Designing a minibinder against a Stenotrophomonas DUF6869 protein

The target was a DUF6869 domain-containing protein from Stenotrophomonas, possibly one domain of a longer chain. Its binding site was mostly helical, with a few loop residues, and mixed hydrophobic, polar and charged side chains.

Target sequence: MMQKELVDTWIRLQKADLDSTEYKRGEWSAVKLNMMCVTEPGTAWEIVIKIFESTSDAWIYENLGAGPLETLLGMHSDFALNAMKSYAELNPEFLEVAAYVWPHSLAPEVAQKFLAIADQSESSSGRRPKMK

The starting binder, 76 residues long: LPPKRLLRTRFQRHAAERADAAVERYRRTGELDPDDVGVVHVILTLRYAPLAKYYDPEPGPTEAAVRAMIEEVLAA

Backbone model:
Amino acid sequence: MMQKELVDTWIRLQKADLDSTEYKRGEWSAVKLNMMCVTEPGTAWEIVIKIFESTSDAWIYENLGAGPLETLLGMHSDFALNAMKSYAELNPEFLEVAAYVWPHSLAPEVAQKFLAIADQSESSSGRRPKMK
Amino acid sequence: LPPKRLLRTRFQRHAAERADAAVERYRRTGELDPDDVGVVHVILTLRYAPLAKYYDPEPGPTEAAVRAMIEEVLAA
């Protein structure tokens, strides 16, 4: 399945050495996902979620948040804010990915709405997740 | 064009270096390596949202579209 191949290749790519054959073979996945964030935000969001659900690796979460999530928030702000709010309500662990987004990279109005989602979940739980 | 967006991931920084080298070679020689078309396309689109106008879903990124994107960047 094309989405599974994209997800698996993207994850492996984050761990491959930049000068390796593995990186060269998998680079298409990062090109594809980055472009999808611009042109197909709904499909890109589905891929982001599939990546999140397939691993608990913090390095993957960092690249997911700083990369496609931040791009979606910057370029398709209303869509991404609504999608993140809805998903995080049922899956608060997703906010571990959101923690890697730099709010100052976003327009001020978007950053305010983003932080309302990200800080609200932390505030309501009172506990930090312990699982890695 | 607006100020370029900051690109922060390891992929984005590495691809940006390749894209910058390709843009500079284009400025100097007028040549664009076919192997750089995809990376230049995505990096310039991520940096400059208005350049998304060059996206054509039917064949995807073309050399002609990427040359036009580069020309717009160099003219700014």

All structures and binding outcomes described here were computed predictions, not measured results. Each mutant was made from the best design so far, called the template.

The first mutant changed binder Leu6 to Phe, Arg10 to Met, Val42 to Trp and Ala49 to Asp, and was strongly disfavored by the calculation. It could not be placed reliably on the target. Arg10 had hydrogen-bonded to the backbone of target Leu13, Gln14 and Ala16, which a methionine side chain cannot do. Tryptophan may also have crowded the place Val42 occupied against target Val31, Asn34 and Met35.

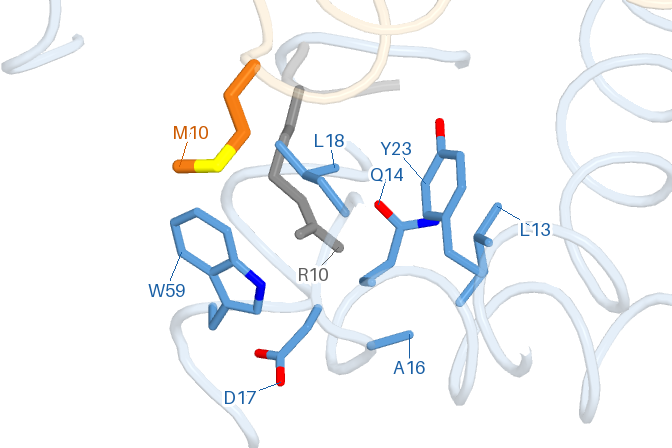
Binder Arg10 to Met, with the old side chain gray, the new one orange, and target residues including Leu13, Gln14 and Ala16 blue. Throughout, dashed lines are the polar contacts of just the one model drawn; the description keeps to bonds found in a majority of the models.

Changing Lys4 to Arg and Leu7 to Pro in the binder's opening loop had a positive predicted effect, and this mutant became the template. Neither position touched the target steadily before or after, although neighboring Arg8 gained packing against target Glu70. Proline restricts the backbone, so it may have helped shape the loop.

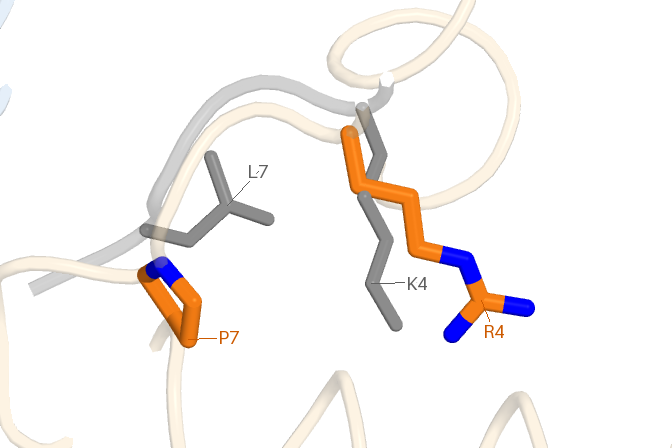
Binder Lys4 to Arg and Leu7 to Pro, with no target residue near enough to draw.

With binder Arg18 to Met and Tyr55 to Ile, the design came out far behind in the prediction. Arg18, in the first helix, had formed a salt bridge with target Glu27 that neutral methionine could not keep. Tyr55, in a loop, had rested against target Met35 and Thr39, whereas isoleucine only grazed Thr39. Either loss could have been responsible.

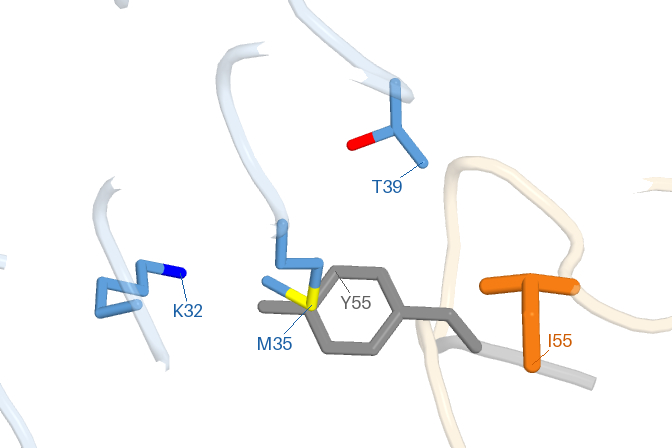
Binder Tyr55 to Ile beside target Lys32, Met35 and Thr39.

Binder Arg8 to Ser with Phe11 to Tyr was expected to reduce affinity greatly. No dependable binding arrangement emerged. Arg8 had paired with target Glu70, hydrogen-bonded to the Tyr100 backbone and lain against Ala66 and Trp102, a reach that serine lacks. Tyrosine added a hydroxyl to a ring that had met target Ala30, perhaps without room for it.

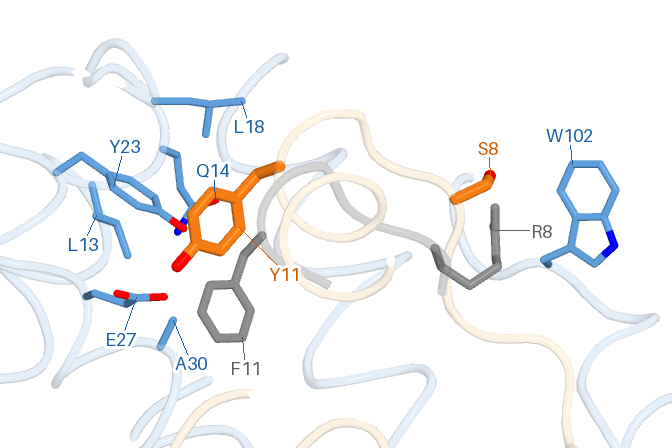
Binder Phe11 to Tyr and Arg8 to Ser, with target Tyr23, Ala30 and Trp102.

Binder Gln12 to Glu with His41 to Leu was favored by the calculation, and both changes entered the template. On the second helix, leucine packed against target Met35, which histidine had hardly reached. Position 12 gave up its hydrogen bond to target Asn34. The hydrophobic pairing of leucine with methionine was thus the likelier benefit, though neither change was tested alone.

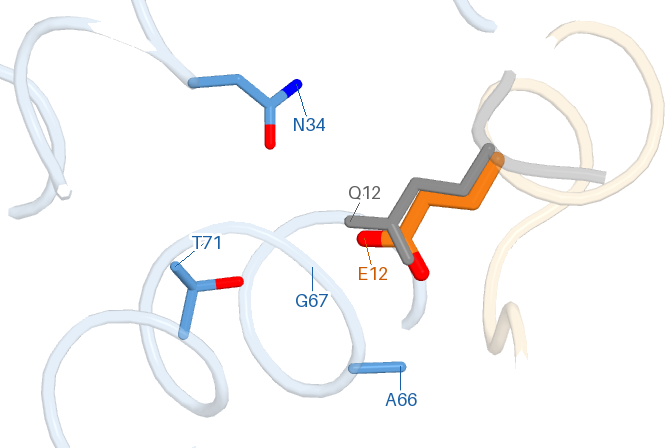
Binder Gln12 to Glu near target Asn34, Ala66, Gly67 and Thr71.

Binder Thr9 to Ser with Arg25 to Val left the prediction essentially unchanged, so the template stayed. Serine kept threonine's packing on target Asn63 and Ala66 and added a backbone hydrogen bond with Ala66. Other loop contacts came and went, possibly cancelling out. Position 25 made no lasting contact in either form.

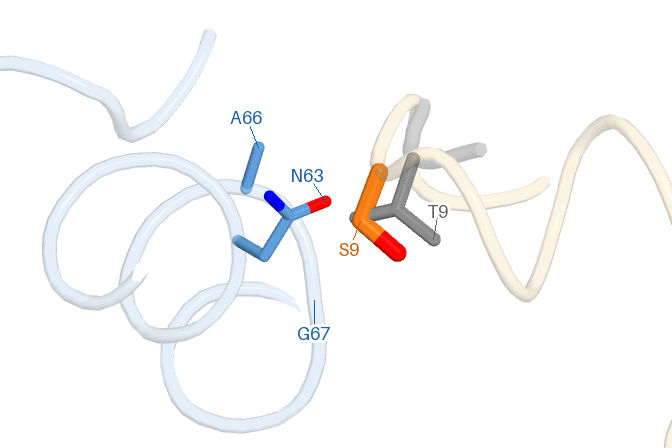
Binder Thr9 to Ser beside target Asn63, Ala66 and Gly67.

The mutant with binder Phe11 to Asp and Tyr55 to Phe was far inferior by the score. Aspartate still met target Ala30 and added hydrogen bonds to Gln14 and Tyr23, but these may not have repaid the cost of taking a charge out of water. Position 55, without its hydroxyl, shifted from target Met35 to Thr39.

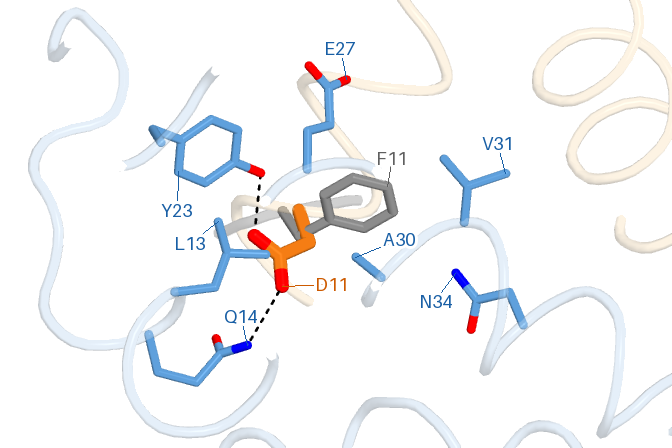
Binder Phe11 to Asp among target Gln14, Tyr23, Glu27 and Ala30.

Together, binder Thr9 to Ser, Glu12 to His, Ala16 to Ser and Pro59 to Glu came out ahead in the prediction, giving a new template. Where glutamate had made only glancing contacts, histidine hydrogen-bonded to target Asn34 and lay against Gly67, whose lack of a side chain leaves room for a ring. Ser9 again bonded to the target's Ala66 backbone, while positions 16 and 59 had no stable contacts. Since Ser9 had appeared in a neutral mutant, His12 was a plausible but unproven source of the gain.

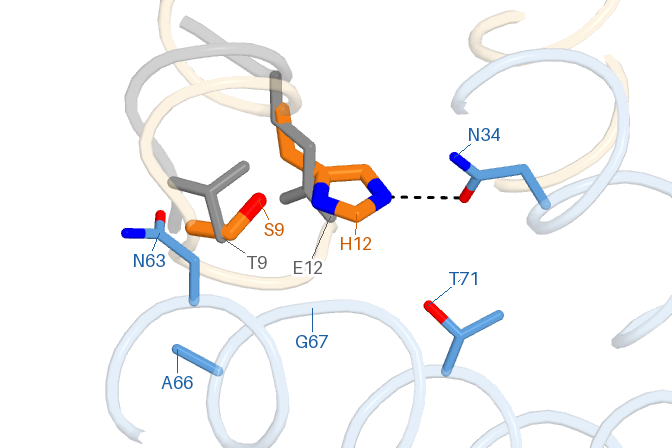
Binder Thr9 to Ser and Glu12 to His, with target Asn34, Asn63, Ala66 and Gly67.

The predicted effect of binder Leu46 to Met with Tyr55 to Glu was strongly negative. Position 46, on the second helix, moved from target Met75 to Thr71. Glutamate at 55 kept target Met35 but lost Thr39, and its charge probably suited that surface less than an aromatic ring did.

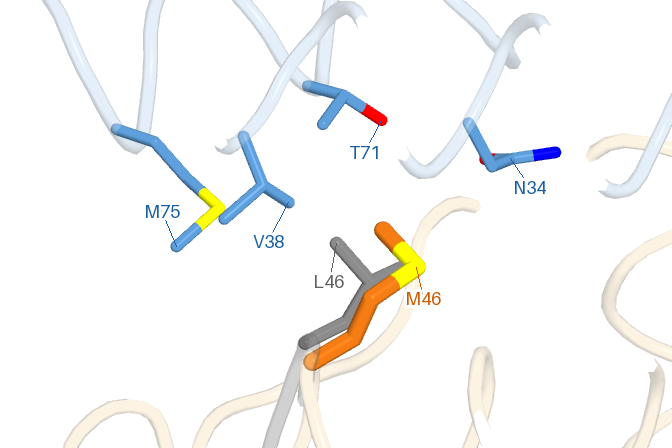
Binder Leu46 to Met near target Asn34, Val38, Thr71 and Met75.

Binder Leu1 to Met, His12 to Gly, Leu41 to Ala and Glu59 to Thr were jointly disfavored by the calculation. Glycine lost the contacts with target Asn34 and Gly67 and may have loosened the helix, while alanine scarcely reached target Met35. Positions 1 and 59 had no steady partners either way.

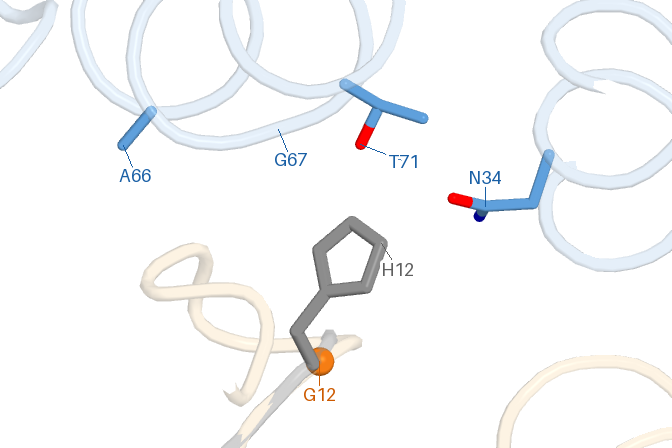
Binder His12 to Gly facing target Asn34, Ala66, Gly67 and Thr71.

From binder Ser9 to His with Pro61 to Ile, a large drop in affinity was expected. Histidine found hydrogen bonds to target Gln14 and Asn63, but binder positions 8 and 9 both lost their backbone bonds with target Ala66. The larger side chain may have displaced the loop. Position 61 merely brushed target Val31 in both forms.

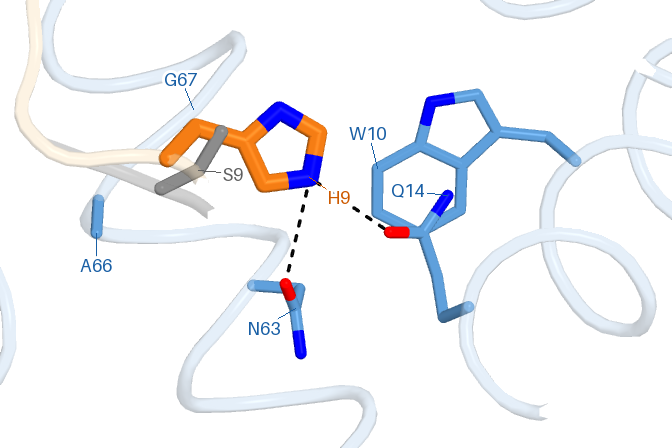
Binder Ser9 to His near target Gln14, Asn63, Ala66 and Gly67.

Changing binder Arg5 to Ala, Pro7 to Asp, Arg8 to Ala and Arg18 to Phe gave a mutant inferior by the score. Position 5 let go of target His104 and Ser105, position 7 left Glu70 and Thr71, and position 8 kept only a faint touch on Ala66. The salt bridge to target Glu27 also vanished. Aspartate may have been repelled by Glu70, but so many losses could not be separated.

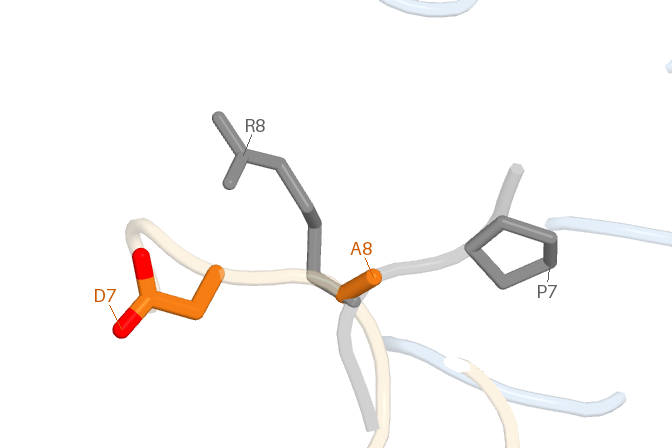
Binder Pro7 to Asp and Arg8 to Ala, with the old binder laid onto the new pose and no target residue near enough to draw.

Binder Val39 to Ala, Leu41 to Thr, Leu46 to Trp and Ala49 to Asp had a negative predicted effect. Alanine lost valine's packing on target Glu27, and tryptophan, despite its size, only skimmed target Met75, where leucine had fitted. Threonine still met target Met35, but it and Asp49, near Met75, brought polar groups to surfaces that probably preferred hydrocarbon.

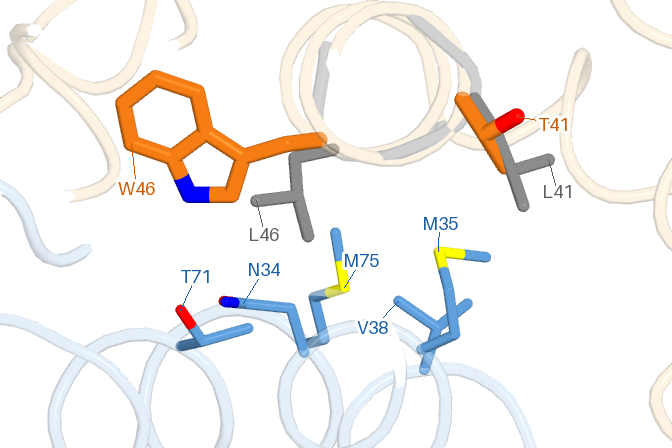
Binder Leu46 to Trp and Leu41 to Thr, with target Met35, Val38, Thr71 and Met75.

When binder Leu6 to Tyr, Arg8 to Tyr, Asp35 to Tyr and Gly38 to Ile were combined, the calculation heavily disfavored the result. The modelled complex was too uncertain to interpret. In the template, Arg8 had lain on target Trp102 and Asp35 had formed a salt bridge with target Lys24, while Leu6 and Gly38 touched only lightly. Lost charge pairing and added bulk were both possible causes.

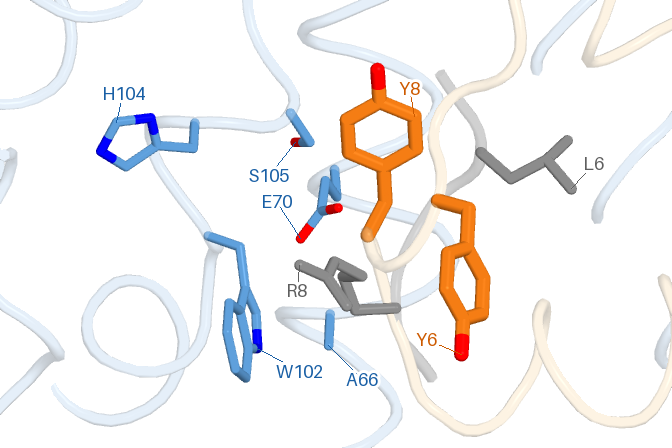
Binder Arg8 to Tyr and Leu6 to Tyr, laid onto the template's pose near target Glu70, Trp102 and Ser105.

Binder Thr29 to Asp with Leu41 to Gly fell far behind in the prediction. Position 29 had no consistent contact before or after, whereas glycine removed the packing on target Met35 and could have destabilized the second helix. This agreed with the setbacks of the mutants carrying alanine or threonine at 41.

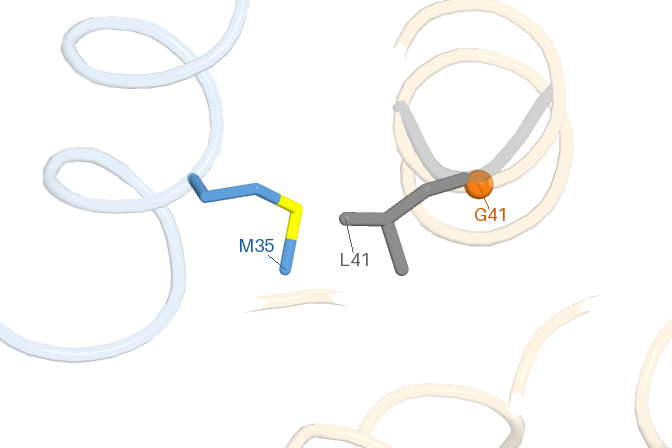
Binder Leu41 to Gly opposite target Met35.

Binder Arg10 to Glu with Tyr55 to Arg was expected to reduce affinity sharply. Glutamate preserved the packing on target Leu18 and Trp59 but lost the hydrogen bonds to the backbone of Leu13, Gln14 and Ala16, presumably because carbonyl oxygens need a donor. Arginine at 55 held target Met35 but not Thr39.

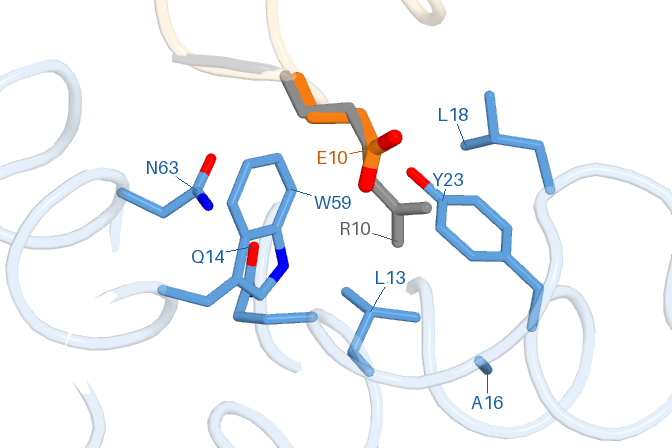
Binder Arg10 to Glu among target Leu13, Gln14, Ala16, Leu18 and Trp59.

The best design overall carried Lys4 to Arg, Leu7 to Pro, Thr9 to Ser, Gln12 to His, Ala16 to Ser, His41 to Leu and Pro59 to Glu. It was far superior to the start by the score, and its interface was predicted with confidence.

Its sequence: LPPRRLPRSRFHRHASERADAAVERYRRTGELDPDDVGVVLVILTLRYAPLAKYYDPEEGPTEAAVRAMIEEVLAA

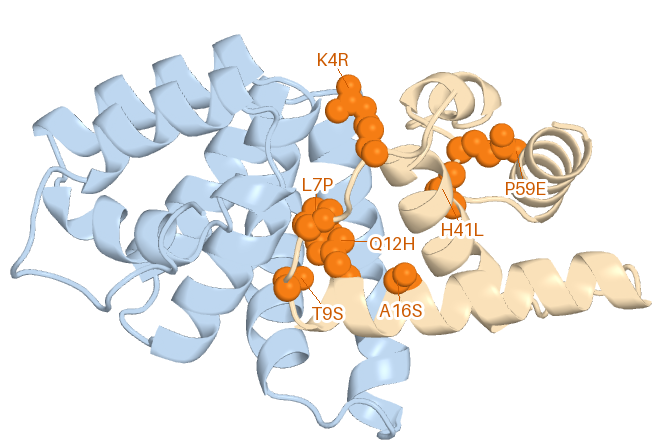
The final complex, with the target pale blue, the binder pale orange, and side chains that differ from the start as orange spheres.

Because changes always came in groups, the preference at any single position remained an inference. In the binder's opening loop, the predictions favored Arg4 and Arg5 reaching the target backbone, Pro7 against target Glu70 and Thr71, Arg8 on Trp102, and a small residue at 9 beside Ala66. In the first helix they favored the donor Arg10 at the target backbone around Gln14, the aromatic Phe11 on Ala30, His12 between Asn34 and Gly67, and the positive Arg18 opposite Glu27.

Further along the binder, they favored Asp35 opposite target Lys24, medium-sized hydrophobic residues at 41, 42 and 46 against target Met35, Val31 and Met75, and Tyr55 across Met35 and Thr39. The changes to avoid, by these predictions, were removing the donor at 10, replacing Phe11 or Tyr55, shrinking Leu41, breaking the salt bridges, and putting bulky rings at 9, 42 or 46.